Q: A phenylalanine flanked by an arginine and a proline stands out in a loop of this target, a Sesamum disease resistance protein, or possibly one domain of it. How does the nanobody meet it?

The target is: MEGRLVRLPFQDRFPQNLAKIVLIGSHLSEDPMETLQHLRALRILILNDDAFVKDRMICSAEGFIELKHLELRNLQKLEKWTVQDQAMPKLSTLTIVNCGKLVMRPDELQIVRRLQQMNAWQIHEELENSLKTVEAQMRADNVQPLPKIMFEHPSNGR

The starting nanobody is: QVQLQESGGGLVQAGGSLRLSCAASGGTFSSYGMGWFRQAPGKEREFVAASDRRGRMLYYADSVRGRFTISRDNAKNTVYLEMNSLKPEDTAVYYCAATNRRTFNFLSEEAADFWGQGTQVTVSS

Predicted complex (target, then binder):
């Protein structure tokens, strides 16, 4: 039933070869990262269209050890995302789109330094300013290669 | 007791595409999580992709992510597997499976209550 307390299974019930999960409008009332971050084969995670409806999300140290691509799209309730040091050590691409209540300070966005690409549009002005601050810090620190940060959708395609 | 019938298998060259369909009859299709498994000769059957009852939670194996897409059409009582960029390693019998587990629609092999007879997919090099 949509909108009810839908919980994800314990991690030992997922197939060992499960590498990509897409949640679309599932309206989970609990933070799905609490379970999903322990899936050792997971490489791609997409949370879209109020996949969960909690105002906070936490990615813990040692979580998501193989995750390479994360997309947070249309999460209307999300206000705070805590990314602990050493979380998502292999993350390469991060996309945040239409998460208009999400606010993060520059010191909470240091994971961006490890990315190849960050895509961020339709976001809160404070989040955008924080990302620009981190971008300036990376230039001052001579980070190489410099992560590519996109503040605009590259096309209006379908 | 739902009955599942796969179609759309066949022979295709590497790099090609196929669309598998699994039509369900008997029971209420919208009550089932649906998934695809495959078995290559001499190997154990393996998970490929799964969808919950509503098409809202989609799951993919590592070997097919980025190339295969599961979807469902509850009005037609059908689940689909779009297979693109096919490789010879994708050669297998593909099975449709369903579960009526009430609290979670993720379809593992152990959770599968119903199975189709399978459809052969052969990818030539």
């Amino acid at each position: 039933m949509e909108g009810r307390l839908v919980r994800l299974p314990f991690q030992d019930r997922f197939p060992q070869n499960l590498a990509k999960i897409v949640l679309i409008g599932s309206h989970l009332s609990e933070d799905p990262m609490e379970t999903l971050q322990h899936l050792r084969a997971l490489r791609i995670l997409i949370l879209n269209d109020d996949a969960f409806v909690k105002d906070r999300m936490i990615c813990s140290a040692e979580g998501f050890i193989e995750l390479k691509h994360l997309e947070l799209r249309n999460l209307q309730k999300l206000e705070k995302w805590t990314v602990q040091d050493q979380a998502m050590p292999k993350l390469s691409t991060l996309t945040i789109v239409n998460c208009g209540k999400l606010v993060m300070r520059p010191d909470e966005l240091q994971i961006v330094r490890r990315l190849q690409q960050m895509n961020a549009w339709q976001i809160h002005e404070e989040l955008e300013n924080s990302l620009k601050t981190v971008e300036a810090q990376m230039r001052a620190d001579n980070v190489q290669p410099l992560p590519k940060i996109m503040f605009e959708h590259p096309s209006n395609g379908r | 007791q739902v009955q599942l019938q796969e179609s759309g298998g066949g022979l295709v060259q590497a790099g090609g595409s196929l669309r598998l369909s699994c039509a369900a009859s008997g029971g209420t299709f919208s009550s089932y999580g649906m998934g695809w498994f495959r078995q290559a000769p001499g190997k154990e059957r393996e998970f490929v992709a799964a969808s919950d009852r509503r098409g809202r939670m989609l799951y993919y194996a590592d070997s097919v992510r980025g190339r295969f897409t599961i979807s469902r059409d509850n009005a037609k009582n059908t689940v689909y597997l779009e297979m693109n960029s096919l490789k010879p390693e994708d050669t297998a019998v593909y099975y449709c499976a369903a579960t009526n587990r009430r609290t979670f629609n993720f379809l593992s092999e152990e959770a599968a209550d119903f199975w189709g007879q399978g459809t052969q997919v052969t990818v030539s090099s």

A: Structures and outcomes here are computed, not measured, with each effect judged by how a prediction model rates the interface. Numbering runs sequentially along each chain, not by an antibody scheme. Binder Y59 and F106 rest against that phenylalanine, target F14. Binder R56, L58 and Y60 pair backbone to backbone with the target strand from A19 to I24.

Q: The first candidate is R54Y, in CDR2, where the arginine forms a salt bridge with target E2. What happens?

A: It ranks far lower than the start, and no reliable bound arrangement emerges. Tyrosine cannot replace the charge pairing, which may be the cause.

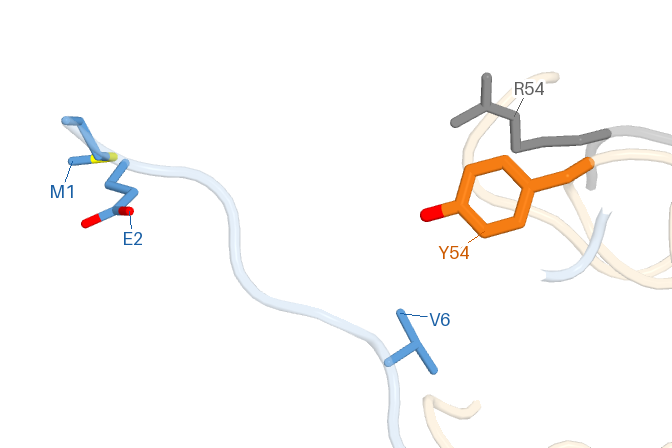
R54Y is shown near target M1, E2 and V6, with the old side chain gray, the new one orange and target residues blue. Here and below, any dashes link polar atoms that lie close in one sampled model; the text follows the consensus of the predictions, so the two can differ.

Q: What about R54Y/L58H, which also replaces the leucine lying against target V22?

A: This also ranks far lower, with the binder's placement uncertain. R54Y does that alone, so the histidine's own effect is unknown.

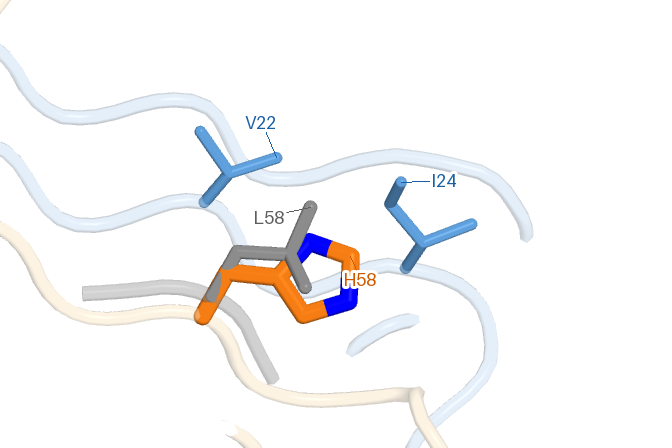
L58H is shown with target V22 and I24.

Q: And L58I alone, at that same contact with target V22?

A: It is predicted to diminish binding sharply. There is no dependable pose to inspect, but isoleucine branches closer to the backbone and may fit poorly where the strands pair.

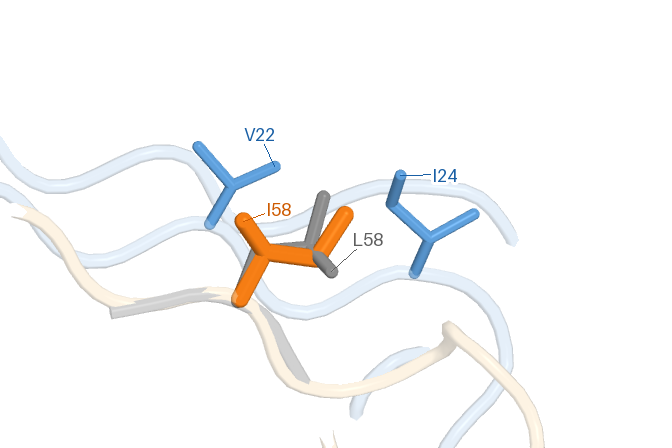
L58I appears beside target V22 and I24.

Q: How does L58R fare against target V22?

A: It ranks far lower, again without a trustworthy pose, so the start remains the working design. A charge probably suits this nonpolar spot poorly, and the isoleucine result suggests that shape matters too.

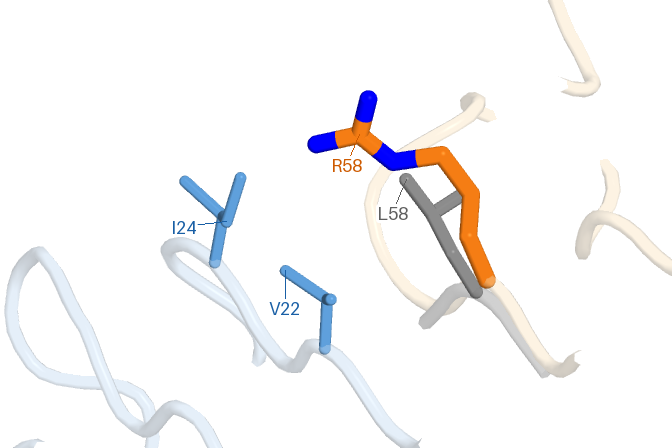
L58R is drawn with target V22 and I24.

Q: In CDR3, binder F106 touches target F14 and P15. What does F106W do?

A: It is predicted to be very harmful, and the complex has no convincing arrangement. The larger ring may crowd the target loop.

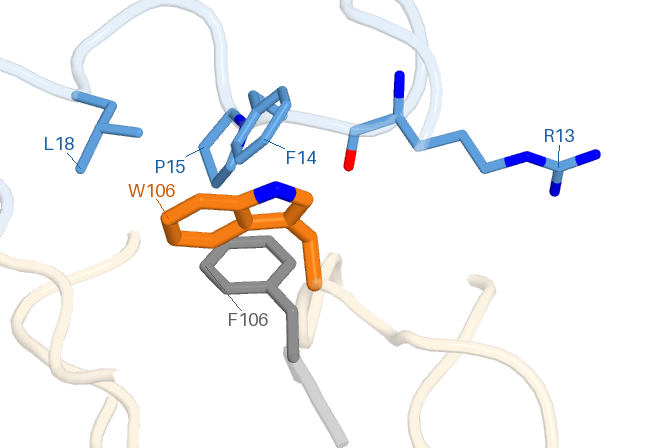
F106W is shown with target R13, F14, P15 and L18.

Q: And F106M, replacing that same ring?

A: It ranks far higher and becomes the working design. M106 has no lasting target contact itself, but binder L107 now meets target F14, and binder R56 meets target S26. A slimmer, flexible side chain may let its neighbours settle better than either ring allows.

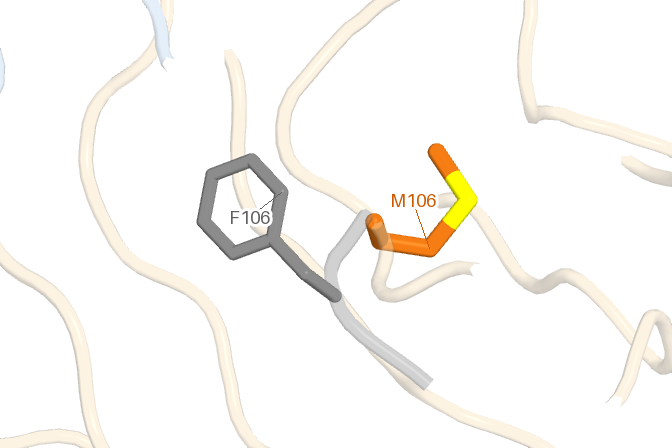
F106M is shown with the old binder laid onto the new pose and no target residue near enough to draw.

Q: Next is F104R/S108L. Binder F104 now leans on target R13, while S108 has no regular partner. How does the pair do?

A: It is predicted to boost binding, and both mutations are carried forward. R104 holds no steady contact here, while L108 lies against target R13 and P15. That added packing is a plausible reason, though neither mutation is tested alone.

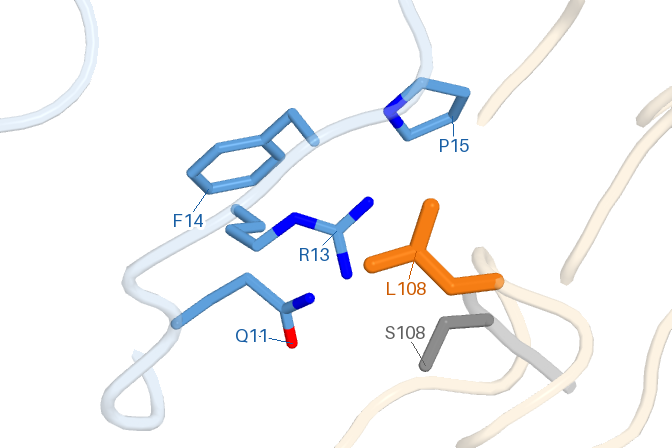
S108L appears with target Q11, R13, F14 and P15.

Q: Binder R56 hydrogen-bonds to the backbones of target I24 and G25 and touches S26. What comes of R56V?

A: The ranking is about level, and the working design keeps R56. Valine retains the backbone bond to target I24 and nestles against I24, G25 and S26. That packing may offset the lost bond to G25.

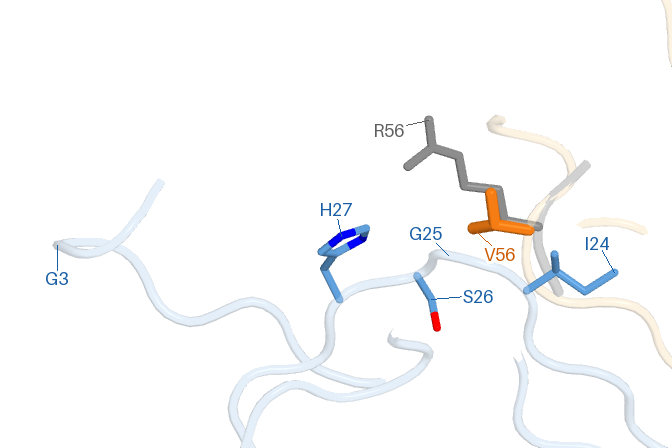
R56V is shown with target G3, I24, G25, S26 and H27.

Q: What about Y59V, where the tyrosine sits against target L18 and I21?

A: A large loss of binding is predicted. Valine still reaches both residues, but binder F47 loses its hydrogen bond to target N17 and its contact with L18, and binder R65 leaves target I44. The large ring seems to support the surrounding interface.

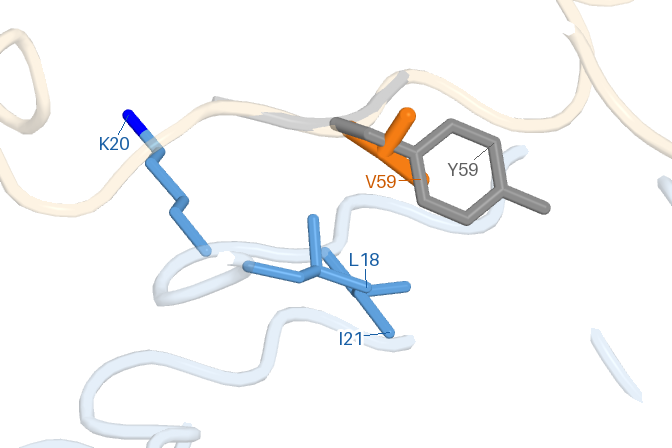
Y59V is drawn with target L18, K20 and I21.

Q: S31R/R102G changes a CDR1 and a CDR3 residue, neither in steady touch with the target. Does it matter?

A: Yes, it ranks far lower. Neither new residue engages the target, so the contacts do not explain the drop.

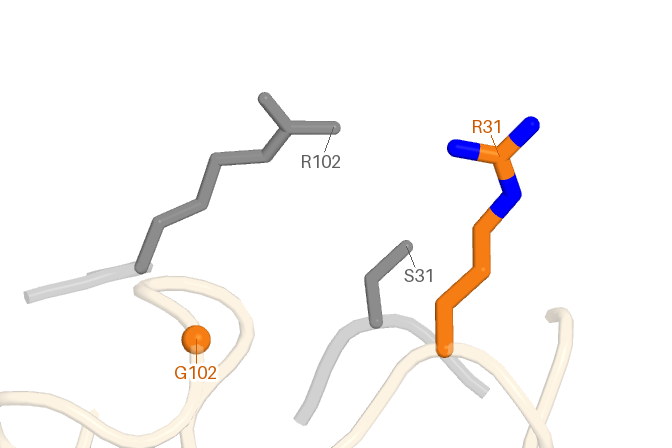
R102G and S31R are shown with no target residue close enough to draw.

Q: And S31R by itself?

A: It is predicted to be harmless, but adds no contact and is not kept. That points to R102G, alone or in combination, as the earlier problem. Glycine may leave CDR3 too flexible.

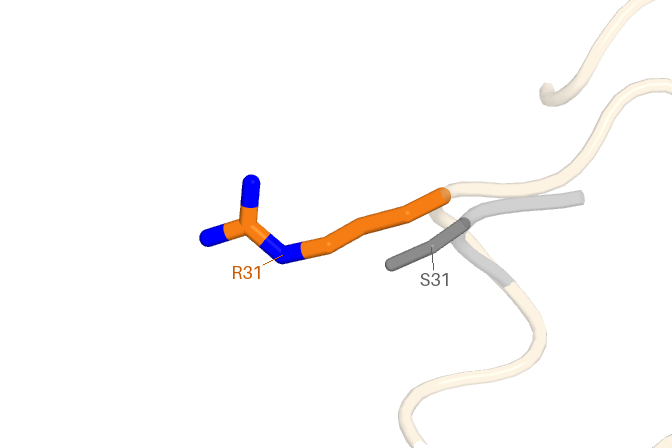
S31R is shown with no target residue within drawing range.

Q: Binder N105 only grazes target P9. How does N105D do?

A: It is predicted to diminish binding greatly. Aspartate still brushes P9, but a salt bridge that the working design makes between binder E110 and target R13 disappears. The new charge may shift CDR3.

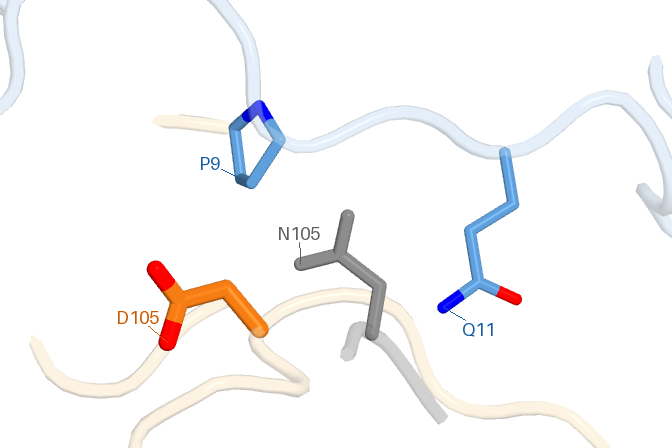
N105D appears with target P9 and Q11.

Q: Binder T103 also just skims target P9. What about T103I?

A: This candidate ranks far lower. Isoleucine has no consistent target contact, and the bridge from binder E110 to target R13 is again lost. A bulkier side chain lacking the hydroxyl may disturb the loop's shape.

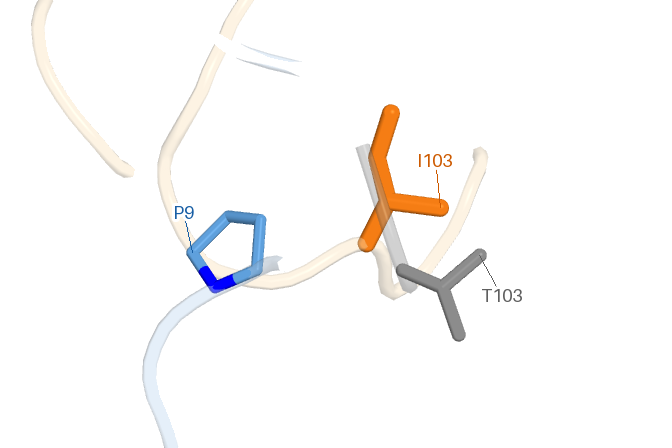
T103I is shown with target P9.

Q: G33N/T103S changes that threonine along with a CDR1 glycine that has no steady target partner. What is the result?

A: The ranking is essentially unchanged, and neither mutation is kept. Neither new residue holds a target contact, so the light touch on P9 looks dispensable. Serine's small size or hydroxyl may preserve the loop, though compensation by G33N cannot be excluded.

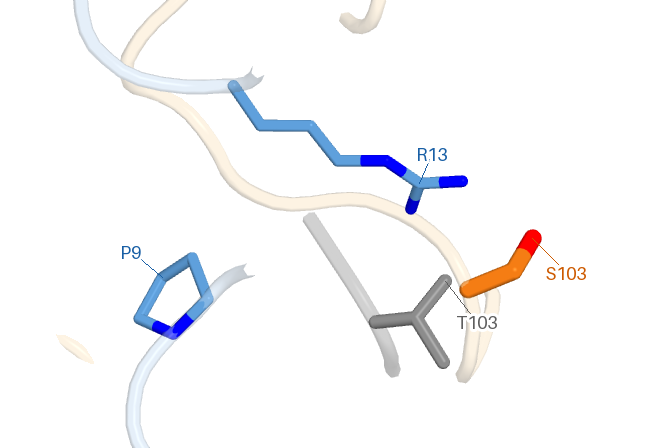
T103S is drawn with target P9 and R13.

Q: Binder L107 covers target F14 and P15. What does L107Y do?

A: It ranks lower, so leucine stays. Tyrosine keeps those contacts and adds packing and a hydrogen bond with target Q11, so the contacts alone do not account for the decline. Its bulk may fit less comfortably.

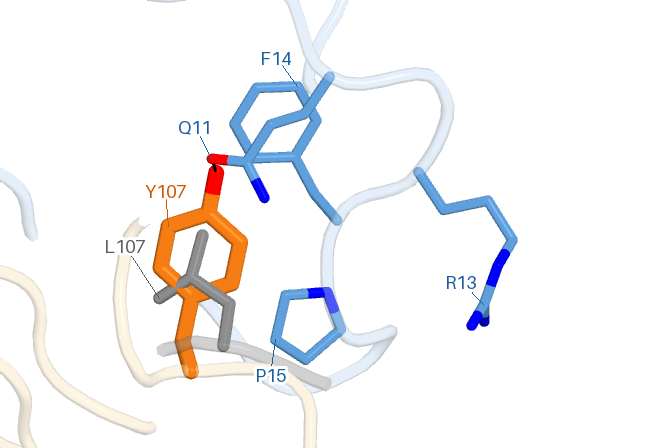
L107Y appears with target Q11, R13, F14 and P15.

Q: How about A111D, at a CDR3 alanine with no lasting target contact?

A: It is predicted to be helpful and joins the working design. D111 forms a salt bridge with target R13, alongside binder E110. Unlike the aspartate at binder position 105, this one pairs with the arginine, which probably explains the gain.

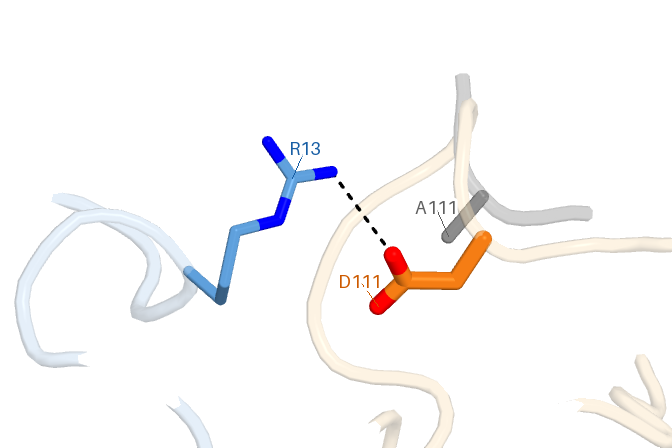
A111D is shown with target R13.

Q: Binder L108 rests on target R13 and P15. What happens with L108Q?

A: It is predicted to be very harmful and is not adopted. Glutamine keeps both contacts and adds a hydrogen bond to the R13 backbone, but binder Y59 loses touch with target F14. A polar group may seat this patch less well than leucine does.

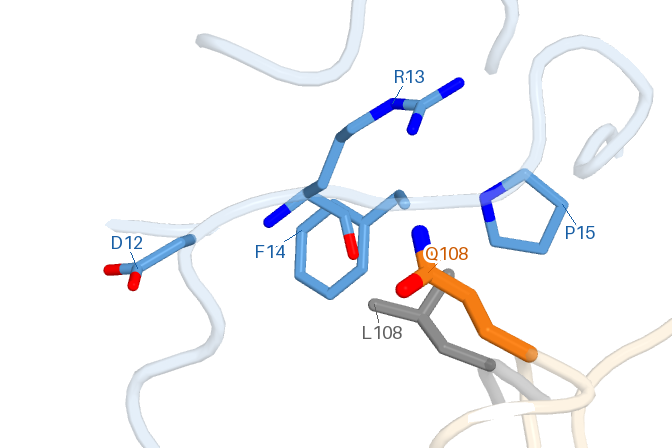
L108Q is drawn with target D12, R13, F14 and P15.

Q: Which design is best overall?

A: The one carrying F104R/F106M/S108L/A111D. It ranks far higher than the start, and its interface is predicted with confidence, though real binding is unknown.

Its sequence is: QVQLQESGGGLVQAGGSLRLSCAASGGTFSSYGMGWFRQAPGKEREFVAASDRRGRMLYYADSVRGRFTISRDNAKNTVYLEMNSLKPEDTAVYYCAATNRRTRNMLLEEDADFWGQGTQVTVSS

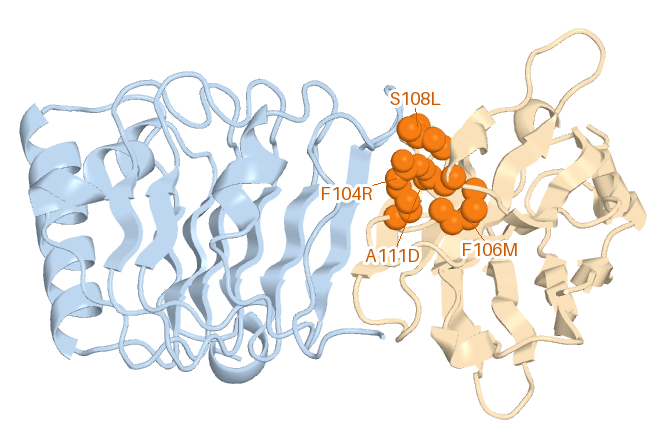
The whole final complex has the target in pale blue, the binder in pale orange and the side chains that differ from the start as orange spheres.

Q: What does this target want from a binder?

A: Along the target strand, the predictions favor backbone pairing through binder positions 56, 58 and 60, with leucine at 58 and the large tyrosine ring at 59. Position 56 accepts arginine or valine. Binder F47, M57, Y60, D62 and R65 also line the interface, with D62 bridging to target R43, but no candidate varies them.

At the target loop of R13, F14 and P15, they favor leucines at binder 107 and 108, acidic residues at 110 and 111 facing R13, and methionine over an aromatic ring at 106.

They argue against tyrosine at binder 54 or 107, isoleucine or arginine at 58, valine at 59 and glutamine at 108, even where a hydrogen bond is gained. They also call for care at CDR3 positions that scarcely meet the target: keep 103 small and polar, avoid aspartate at 105, and probably avoid glycine at 102.